Designing a minibinder for the Vsr endonuclease

An exposed strand edge beside a hydrophobic patch poses two chemical problems: backbone groups need hydrogen-bond partners, and nonpolar side chains need cover from water. The DNA mismatch endonuclease Vsr from Pseudoalteromonas presents both, with an edge running from K149 to N155 next to helical residues L128, V131 and L132.

Target sequence: MDVHDRKTRSKNMRAIRSKSTKLETSVKKVLETLSLKMVEHPKNIPGNPDYFVSSLNIAIFCHGCFWHAHECSLFKLPETQREFWAKKLRENTVRDLKAIRLLSFSEIRVLIIWECAIKGKEKLPAPLLPVLLSTWINGKYQIGIINSKGLANYNAPDEVICQTTKLLNTLR

Starting binder: MEEERELTPEEREELARRIAEKLGKLKSKLKKKDRDQFEITMTPNATIYRMKGKASTETFIAVVRAGQEVFDQ

Structure prediction before any mutation:
């Protein structure tokens, strides 16, 4: 049975600190193809989205699957230092919940794109991401989720809040 | 000033029925091997397009576009 060491923790901390620049770059390219002007990492939007499109009142989040504890093949709660990681990931999930509530109250449309949509063996075929992005952006749904499974559209935050709250309960 | 309102239960039910009719027509045109390779969940409050198995990219795009055509009216 392996004991925790500094090397393993250090590698995991680096992975958590990095956002996927490939996912962000892919999203930015689609926004540019749609001729949508965006603000990158705006300071005054709840939840610190990666992009904000003021003309459509859209906040876009590019979520790393490990850092946001996404239920997919790219995430597994580490067995070593389990309490530390569970606490860190619960804190991130609480922030995600707060952002969804605040943005929805402000009538800002929210799109969440998960890293697994473009990374890993279950990733979407490459031509789908631009299509799913443009489909949601051009629609009128309040919330969109793009992951390795496809596109989920919601008229209200309730189901996403419920799903995210269930996630909290699994992160001891 | 634009007026947007929540759909009534009757309006949501009619939308769900229209979506089901269009999806049934689309599915009837799919090759047999493709019919179980995607899933669409539609309720008054959600529309979820899920790729299952080895569905072709073209088929999945067509399904997503058909669903959006009905809802965007």
């Amino acid at each position: 049975m392996d004991v925790h060491d500094r090397k393993t923790r250090s590698k995991n901390m680096r992975a958590i600190r990095s956002k996927s620049t490939k996912l962000e770059t892919s999203v930015k390219k689609v926004l540019e193809t749609l001729s949508l002007k965006m603000v990158e990492h705006p300071k005054n939007i709840p939840g610190n989205p990666d992009y904000f499109v003021s003309s459509l009142n859209i906040a876009i989040f590019c979520h790393g699957c490990f850092w946001h504890a996404h239920e997919c093949s790219l995430f597994k709660l580490p067995e070593t230092q389990r309490e530390f990681w569970a606490k860190k990931l619960r804190e991130n999930t609480v922030r995600d919940l707060k952002a969804i509530r605040l943005l929805s109250f402000s009538e800002i449309r929210v799109l969440i794109i998960w890293e697994c949509a473009i990374k890993g063996k279950e990733k979407l075929p490459a031509p789908l991401l631009p299509v799913l992005l443009s489909t949601w952006i051009n629609g009128k749904y309040q919330i969109g989720i793009i992951n390795s499974k496809g596109l989920a559209n919601y008229n209200a935050p309730d189901e996403v809040i419920c799903q995210t709250t269930k996630l909290l309960n699994t992160l001891r | 000033m634009e007026e947007e309102r929540e759909l009534t239960p009757e309006e949501r039910e009619e939308l769900a029925r229209r979506i089901a009719e269009k999806l049934g027509k689309l599915k009837s045109k799919l090759k047999k091997k493709d019919r179980d390779q995607f899933e669409i969940t539609m309720t008054p409050n959600a529309t979820i397009y899920r790729m299952k198995g080895k569905a072709s990219t073209e088929t999945f795009i067509a399904v997503v576009r058909a669903g959006q055509e009905v809802f965007d009216q």

The 73-residue binder pairs its second strand with that edge and lays its third helix across the patch. Residues numbered above 100 are the target's, and the rest are the binder's. All structures and binding changes here are computed predictions, not experimental observations. Each variant is compared with the working design, the best so far.

1. N45S+M51A+F71Y ranks lower than the start. Positions 45 and 51 keep their backbone hydrogen bonds, and Y71 makes fuller contact with Y141. However, alanine cannot reach P125 and L128 as M51 did, and I61 also loses L128. Uncovering that nonpolar surface may be the cost, though no mutation is isolated.

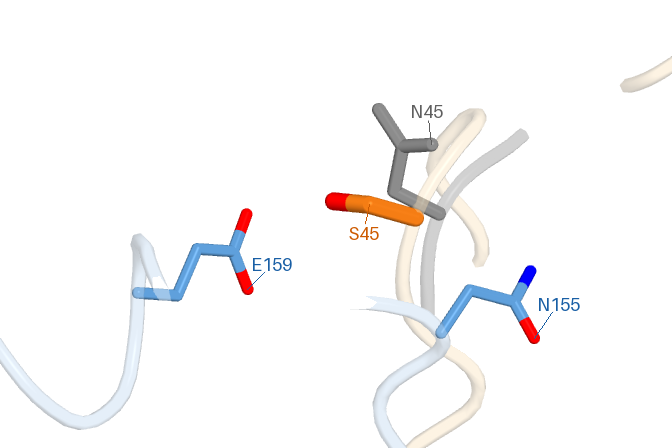
N45S near target N155 and E159, with the old side chain gray, the new one orange and target residues blue. Throughout, dashed lines are the polar contacts of just the one model drawn; only those that persist from model to model count as bonds in the text.

2. F60I is predicted to bind far worse. F60, in the third helix, rests on L128 and G150, between the target's helix and its strand edge. With isoleucine, the model finds no reliable placement for the binder. A shorter, branched side chain probably fills this space poorly.

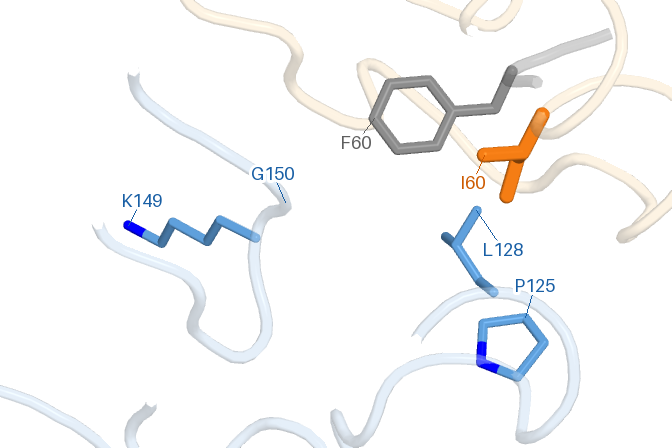
F60I with target P125, L128, K149 and G150.

3. F60R+I61M+Q68N is much less likely to bind, by the model. The original helix residues cover L128, G150, V131 and T135, whereas the variant has no dependable docking geometry. Arginine's charge on a nonpolar patch is a plausible culprit, but the other mutations may contribute.

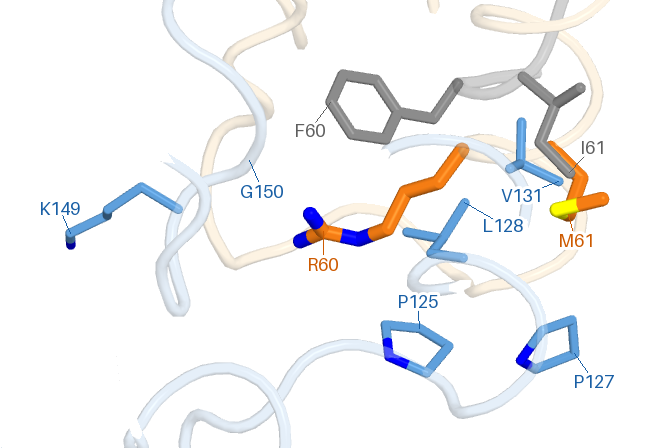
F60R and I61M, overlaid on the earlier pose, with target P127, L128, V131 and G150.

4. E4Q ranks about level with the working design. Neither residue at this loop position holds a lasting target contact, so removing the charge seems immaterial. Q68 gains a hydrogen bond to the T135 backbone without evident benefit, and the mutation is not kept.

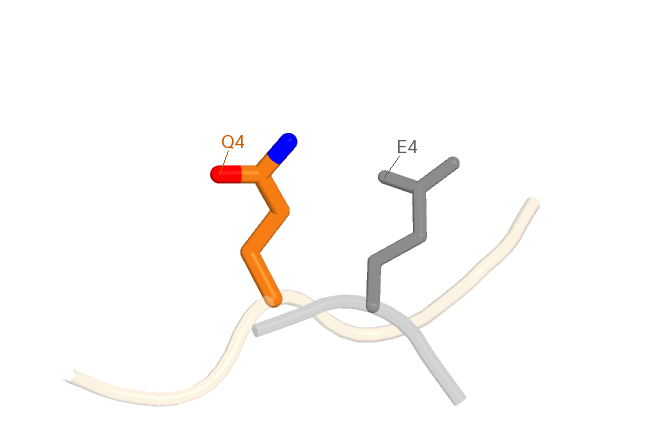
E4Q, with the old binder overlaid on the new pose and no target residue nearby.

5. T57I is predicted to stabilize the complex. In the third helix, threonine touches only L128, while isoleucine also reaches P125 and P127. Trading a hydroxyl for more hydrocarbon likely suits these proline rings, even though F60 loses G150. T57I enters the working design.

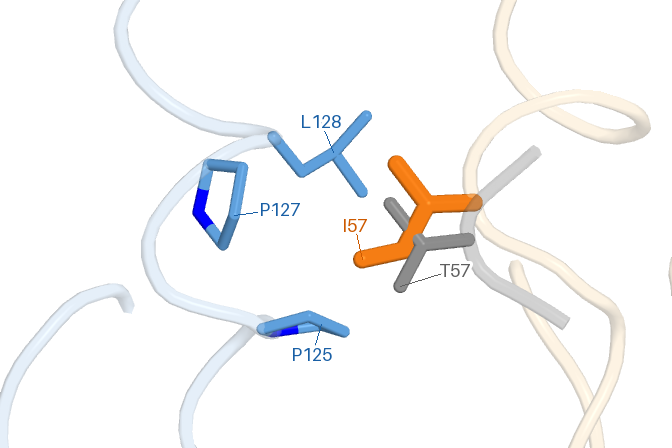
T57I with target P125, P127 and L128.

6. N45H+R50K+F60I ranks far lower. Previously N45 bonds to the N155 backbone, R50 lies against K149 and F60 covers L128; now the binding mode is uncertain. F60I alone produces a similar result in variant 2, so little can be inferred about its companions.

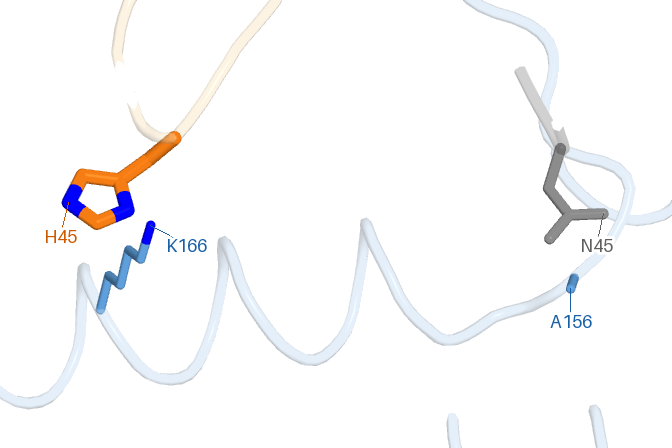
N45H, overlaid on the earlier pose, with target A156 and K166.

7. I19V+F60I+R65E+F71P is expected to hurt badly. Here I60 still meets L128, but I61 no longer does. V19 and E65 shed only marginal contacts, whereas P71 gives up the ring's packing against K140, Y141 and N155. Proline also disrupts helical hydrogen bonding, so both ends of the contact helix may suffer.

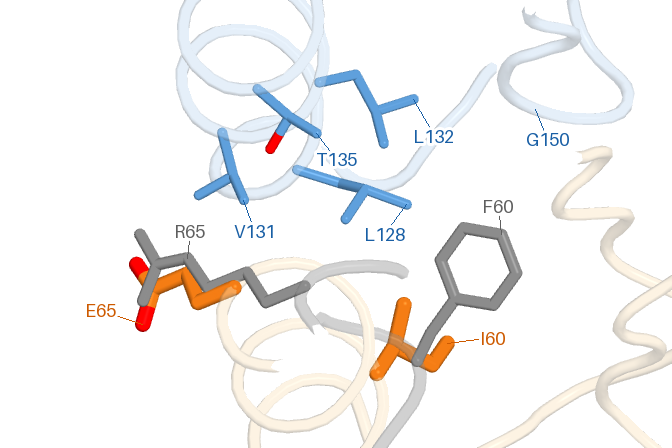
F60I and R65E with target L128, V131, L132 and T135.

8. F71Y is predicted to bind better. Both rings, near the end of the third helix, sit against K140, Y141 and N155, and T47 actually loses its hydrogen bond to Y141. A hydroxyl may be comfortable among these polar neighbours, but the contacts do not explain the gain. Y71 is carried forward.

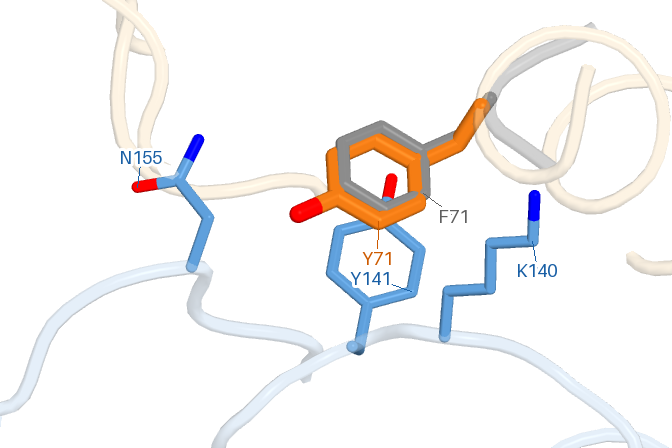
F71Y with target K140, Y141 and N155.

9. S28K+Q37N+M51Y leaves the ranking essentially unchanged. Positions 28 and 37 lie off the interface. On the pairing strand, tyrosine reproduces methionine's packing on P125 and L128 and its backbone bond to K149, suggesting that either large side chain serves. Q68 loses a hydrogen bond to N153, and the working design stands.

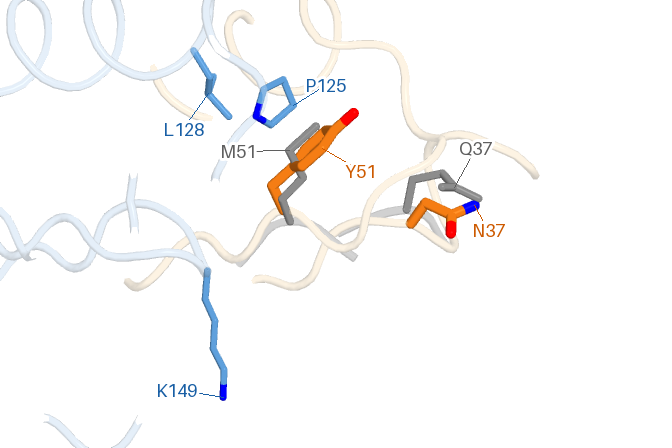
M51Y and Q37N, with target P125, L128 and K149.

10. N45E+R65K+Y71E is predicted to destabilize the complex severely. E45 keeps the backbone bond to N155 but loses the packing there, and K65 drops faint contacts with V131 and T135. E71 replaces broad ring packing with a hydrogen bond to Y141, probably a poor exchange. Elsewhere F60 and V64 gain packing while M51 and I61 lose some.

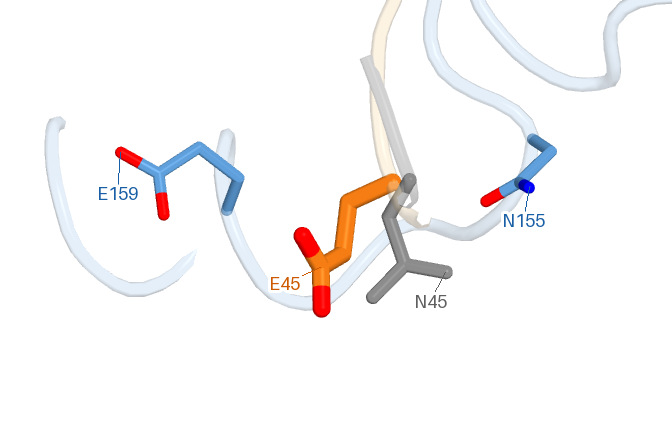
N45E with target N155 and E159.

11. Y71E alone also ranks far lower. Glutamate touches and hydrogen-bonds to Y141 but abandons K140 and N155, while Q68 loses Y141 and N153. This isolates the mutation: a flexible carboxylate, costly to strip of water, apparently cannot replace an aromatic surface, even with a lysine nearby.

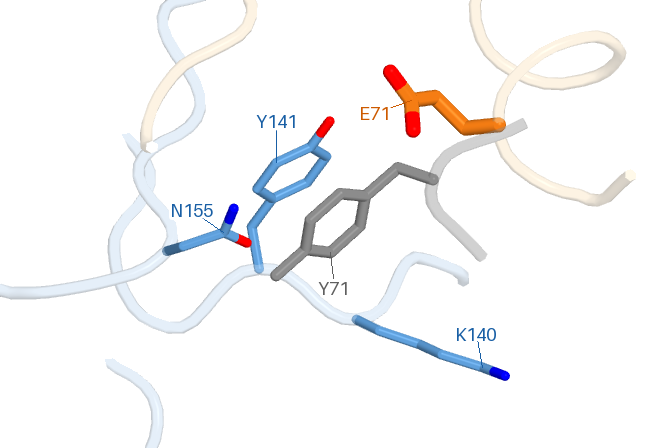
Y71E with target K140, Y141 and N155.

12. K27L+S28K+M42I is expected to help. None of these positions, in the first helix and first strand, contacts the target steadily before or after. T47 regains its hydrogen bond to Y141, and T43 loses one to E159. An effect on the binder's own fold is possible, but the contacts leave the cause open. All three are kept.

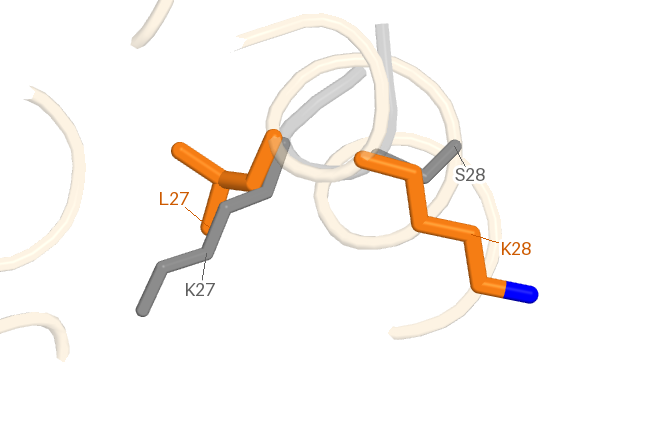
K27L and S28K, with no target residue close enough to draw.

13. By the model, A46V+I48F+Y49L is far less likely to bind. All three sit on the pairing strand, where A46 meets Y154, I48 meets A152, and Y49 bonds to the L151 backbone. No trustworthy pose remains. Extra bulk at 46 and 48 might hold the strands apart, though Y49L could also matter.

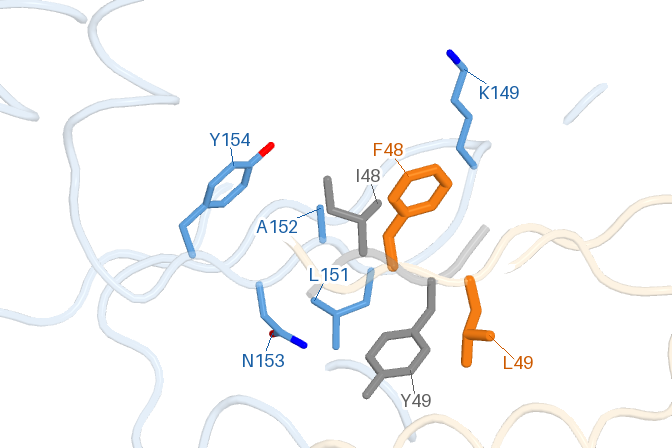
Y49L and I48F with target K149, L151, A152, N153 and Y154.

14. A46E+F60W+V64I is predicted to bind much worse. E46 still touches Y154 but brings a negative charge close to E159. W60 stays on L128, I64 shifts from L132 to T135, and I61 loses L128. Charge repulsion and crowding along the helix are both plausible and cannot be separated here.

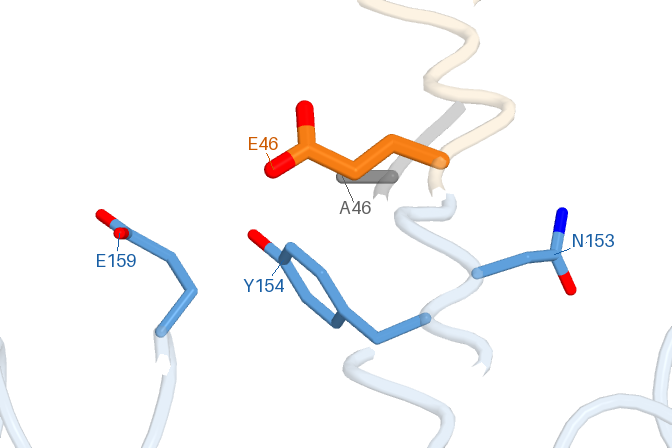
A46E with target N153, Y154 and E159.

15. I19L is expected to hurt. Either isomer only grazes Y141 from the first helix. Yet Q68 loses its hydrogen bond to N153 and D72 leaves G139, although Y71 gains a bond to N155. The altered branching may nudge the neighbouring contact helix.

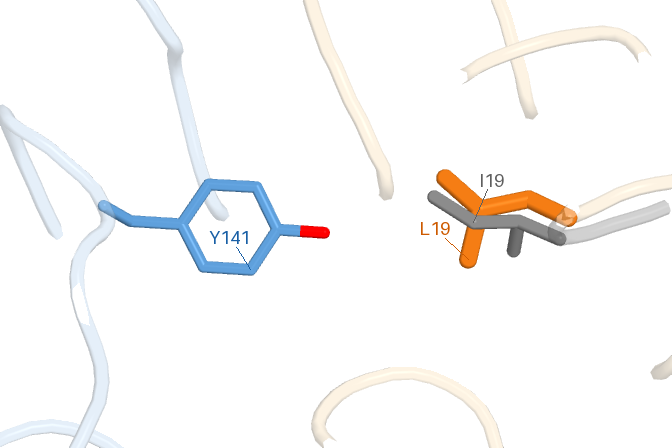
I19L with target Y141.

16. Y71F makes no appreciable difference to predicted binding. Phenylalanine retains the packing against K140, Y141 and N155. This tempers variant 8: the ring seems to do the work, and any benefit from the hydroxyl appears to depend on context. Y71 stays.

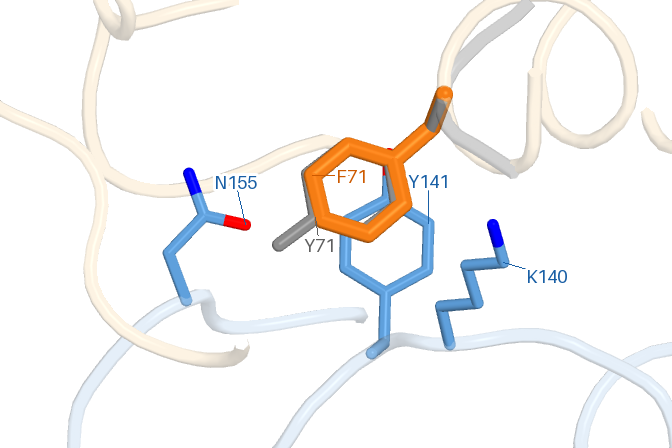
Y71F with target K140, Y141 and N155.

17. L30Y+Q37N+F38I+M51Y ranks higher and becomes the working design. Only position 51 touches the target, with the same partners as before. F60 gains L132 and Q68 bonds to the T135 backbone, while T47 and Q68 give up other hydrogen bonds. Since Q37N and M51Y accompany a neutral result in variant 9, L30Y or F38I may act through the fold, but neither is isolated.

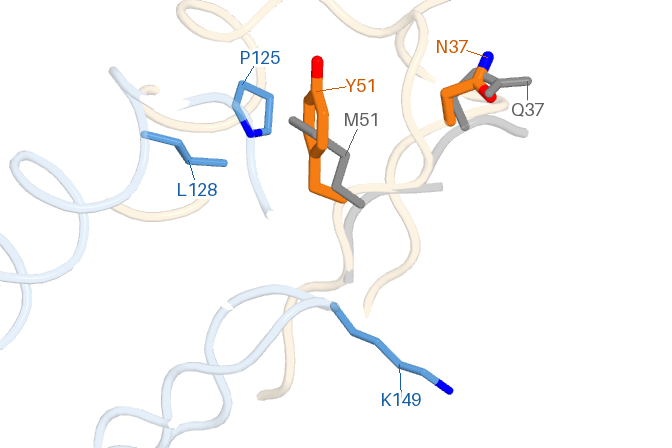
M51Y and Q37N, with target P125, L128 and K149.

18. E6K+I61W+G67A+Y71F is predicted to destabilize the complex greatly. Position 6 remains off the interface. W61 keeps V131 but loses L128, A67 loses glycine's slight contact with Y141, and F71 only brushes that residue. V64, Q68 and D72 also lose contacts. As Y71F alone is neutral in variant 16, added bulk at 61 or 67 may be displacing the helix.

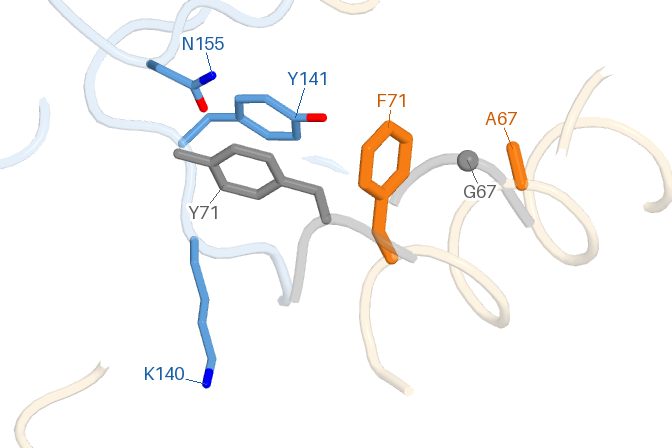
Y71F and G67A with target K140, Y141 and N155.

The best design is variant 17, which carries K27L+S28K+L30Y+Q37N+F38I+M42I+M51Y+T57I+F71Y. It ranks far above the start, and the model is confident in its interface.

Final binder: MEEERELTPEEREELARRIAEKLGKLLKKYKKKDRDNIEITITPNATIYRYKGKASIETFIAVVRAGQEVYDQ

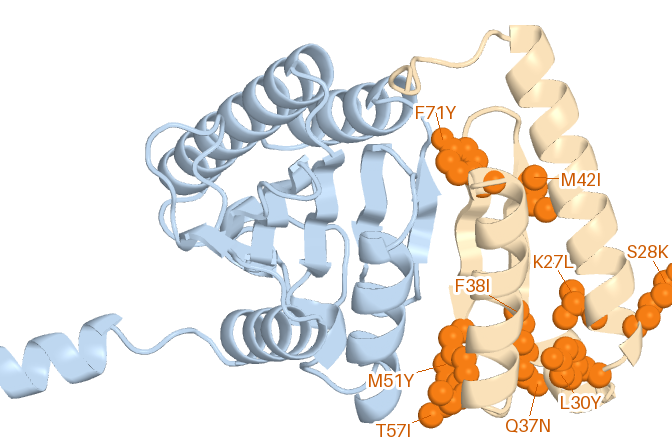
The final complex, with the target pale blue, the binder pale orange and side chains that differ from the start as orange spheres.

For this target, the predictions favor a strand that pairs with K149, L151, N153 and N155 through the backbone of binder residues 51, 49, 47 and 45. That strand carries small A46 against Y154, I48 against A152, and methionine or tyrosine at 51 over P125 and L128. Alongside it, the favored helix covers the nonpolar patch with I57 on the prolines, F60 on L128 and L132, I61 on L128 and V131, and V64 on L132. Its far end offers polar Q68 and D72 to the backbone of T135 and K140, and an aromatic ring at 71 to K140, Y141 and N155.

The clearest things to avoid, by the model, are isoleucine at 60, glutamate at 71 and, less severely, leucine at 19. Combined mutations also suggest caution about a negative charge near E159, a small residue at 51, proline in the contact helix, and extra bulk at 46, 48, 60, 61, 64 or 67.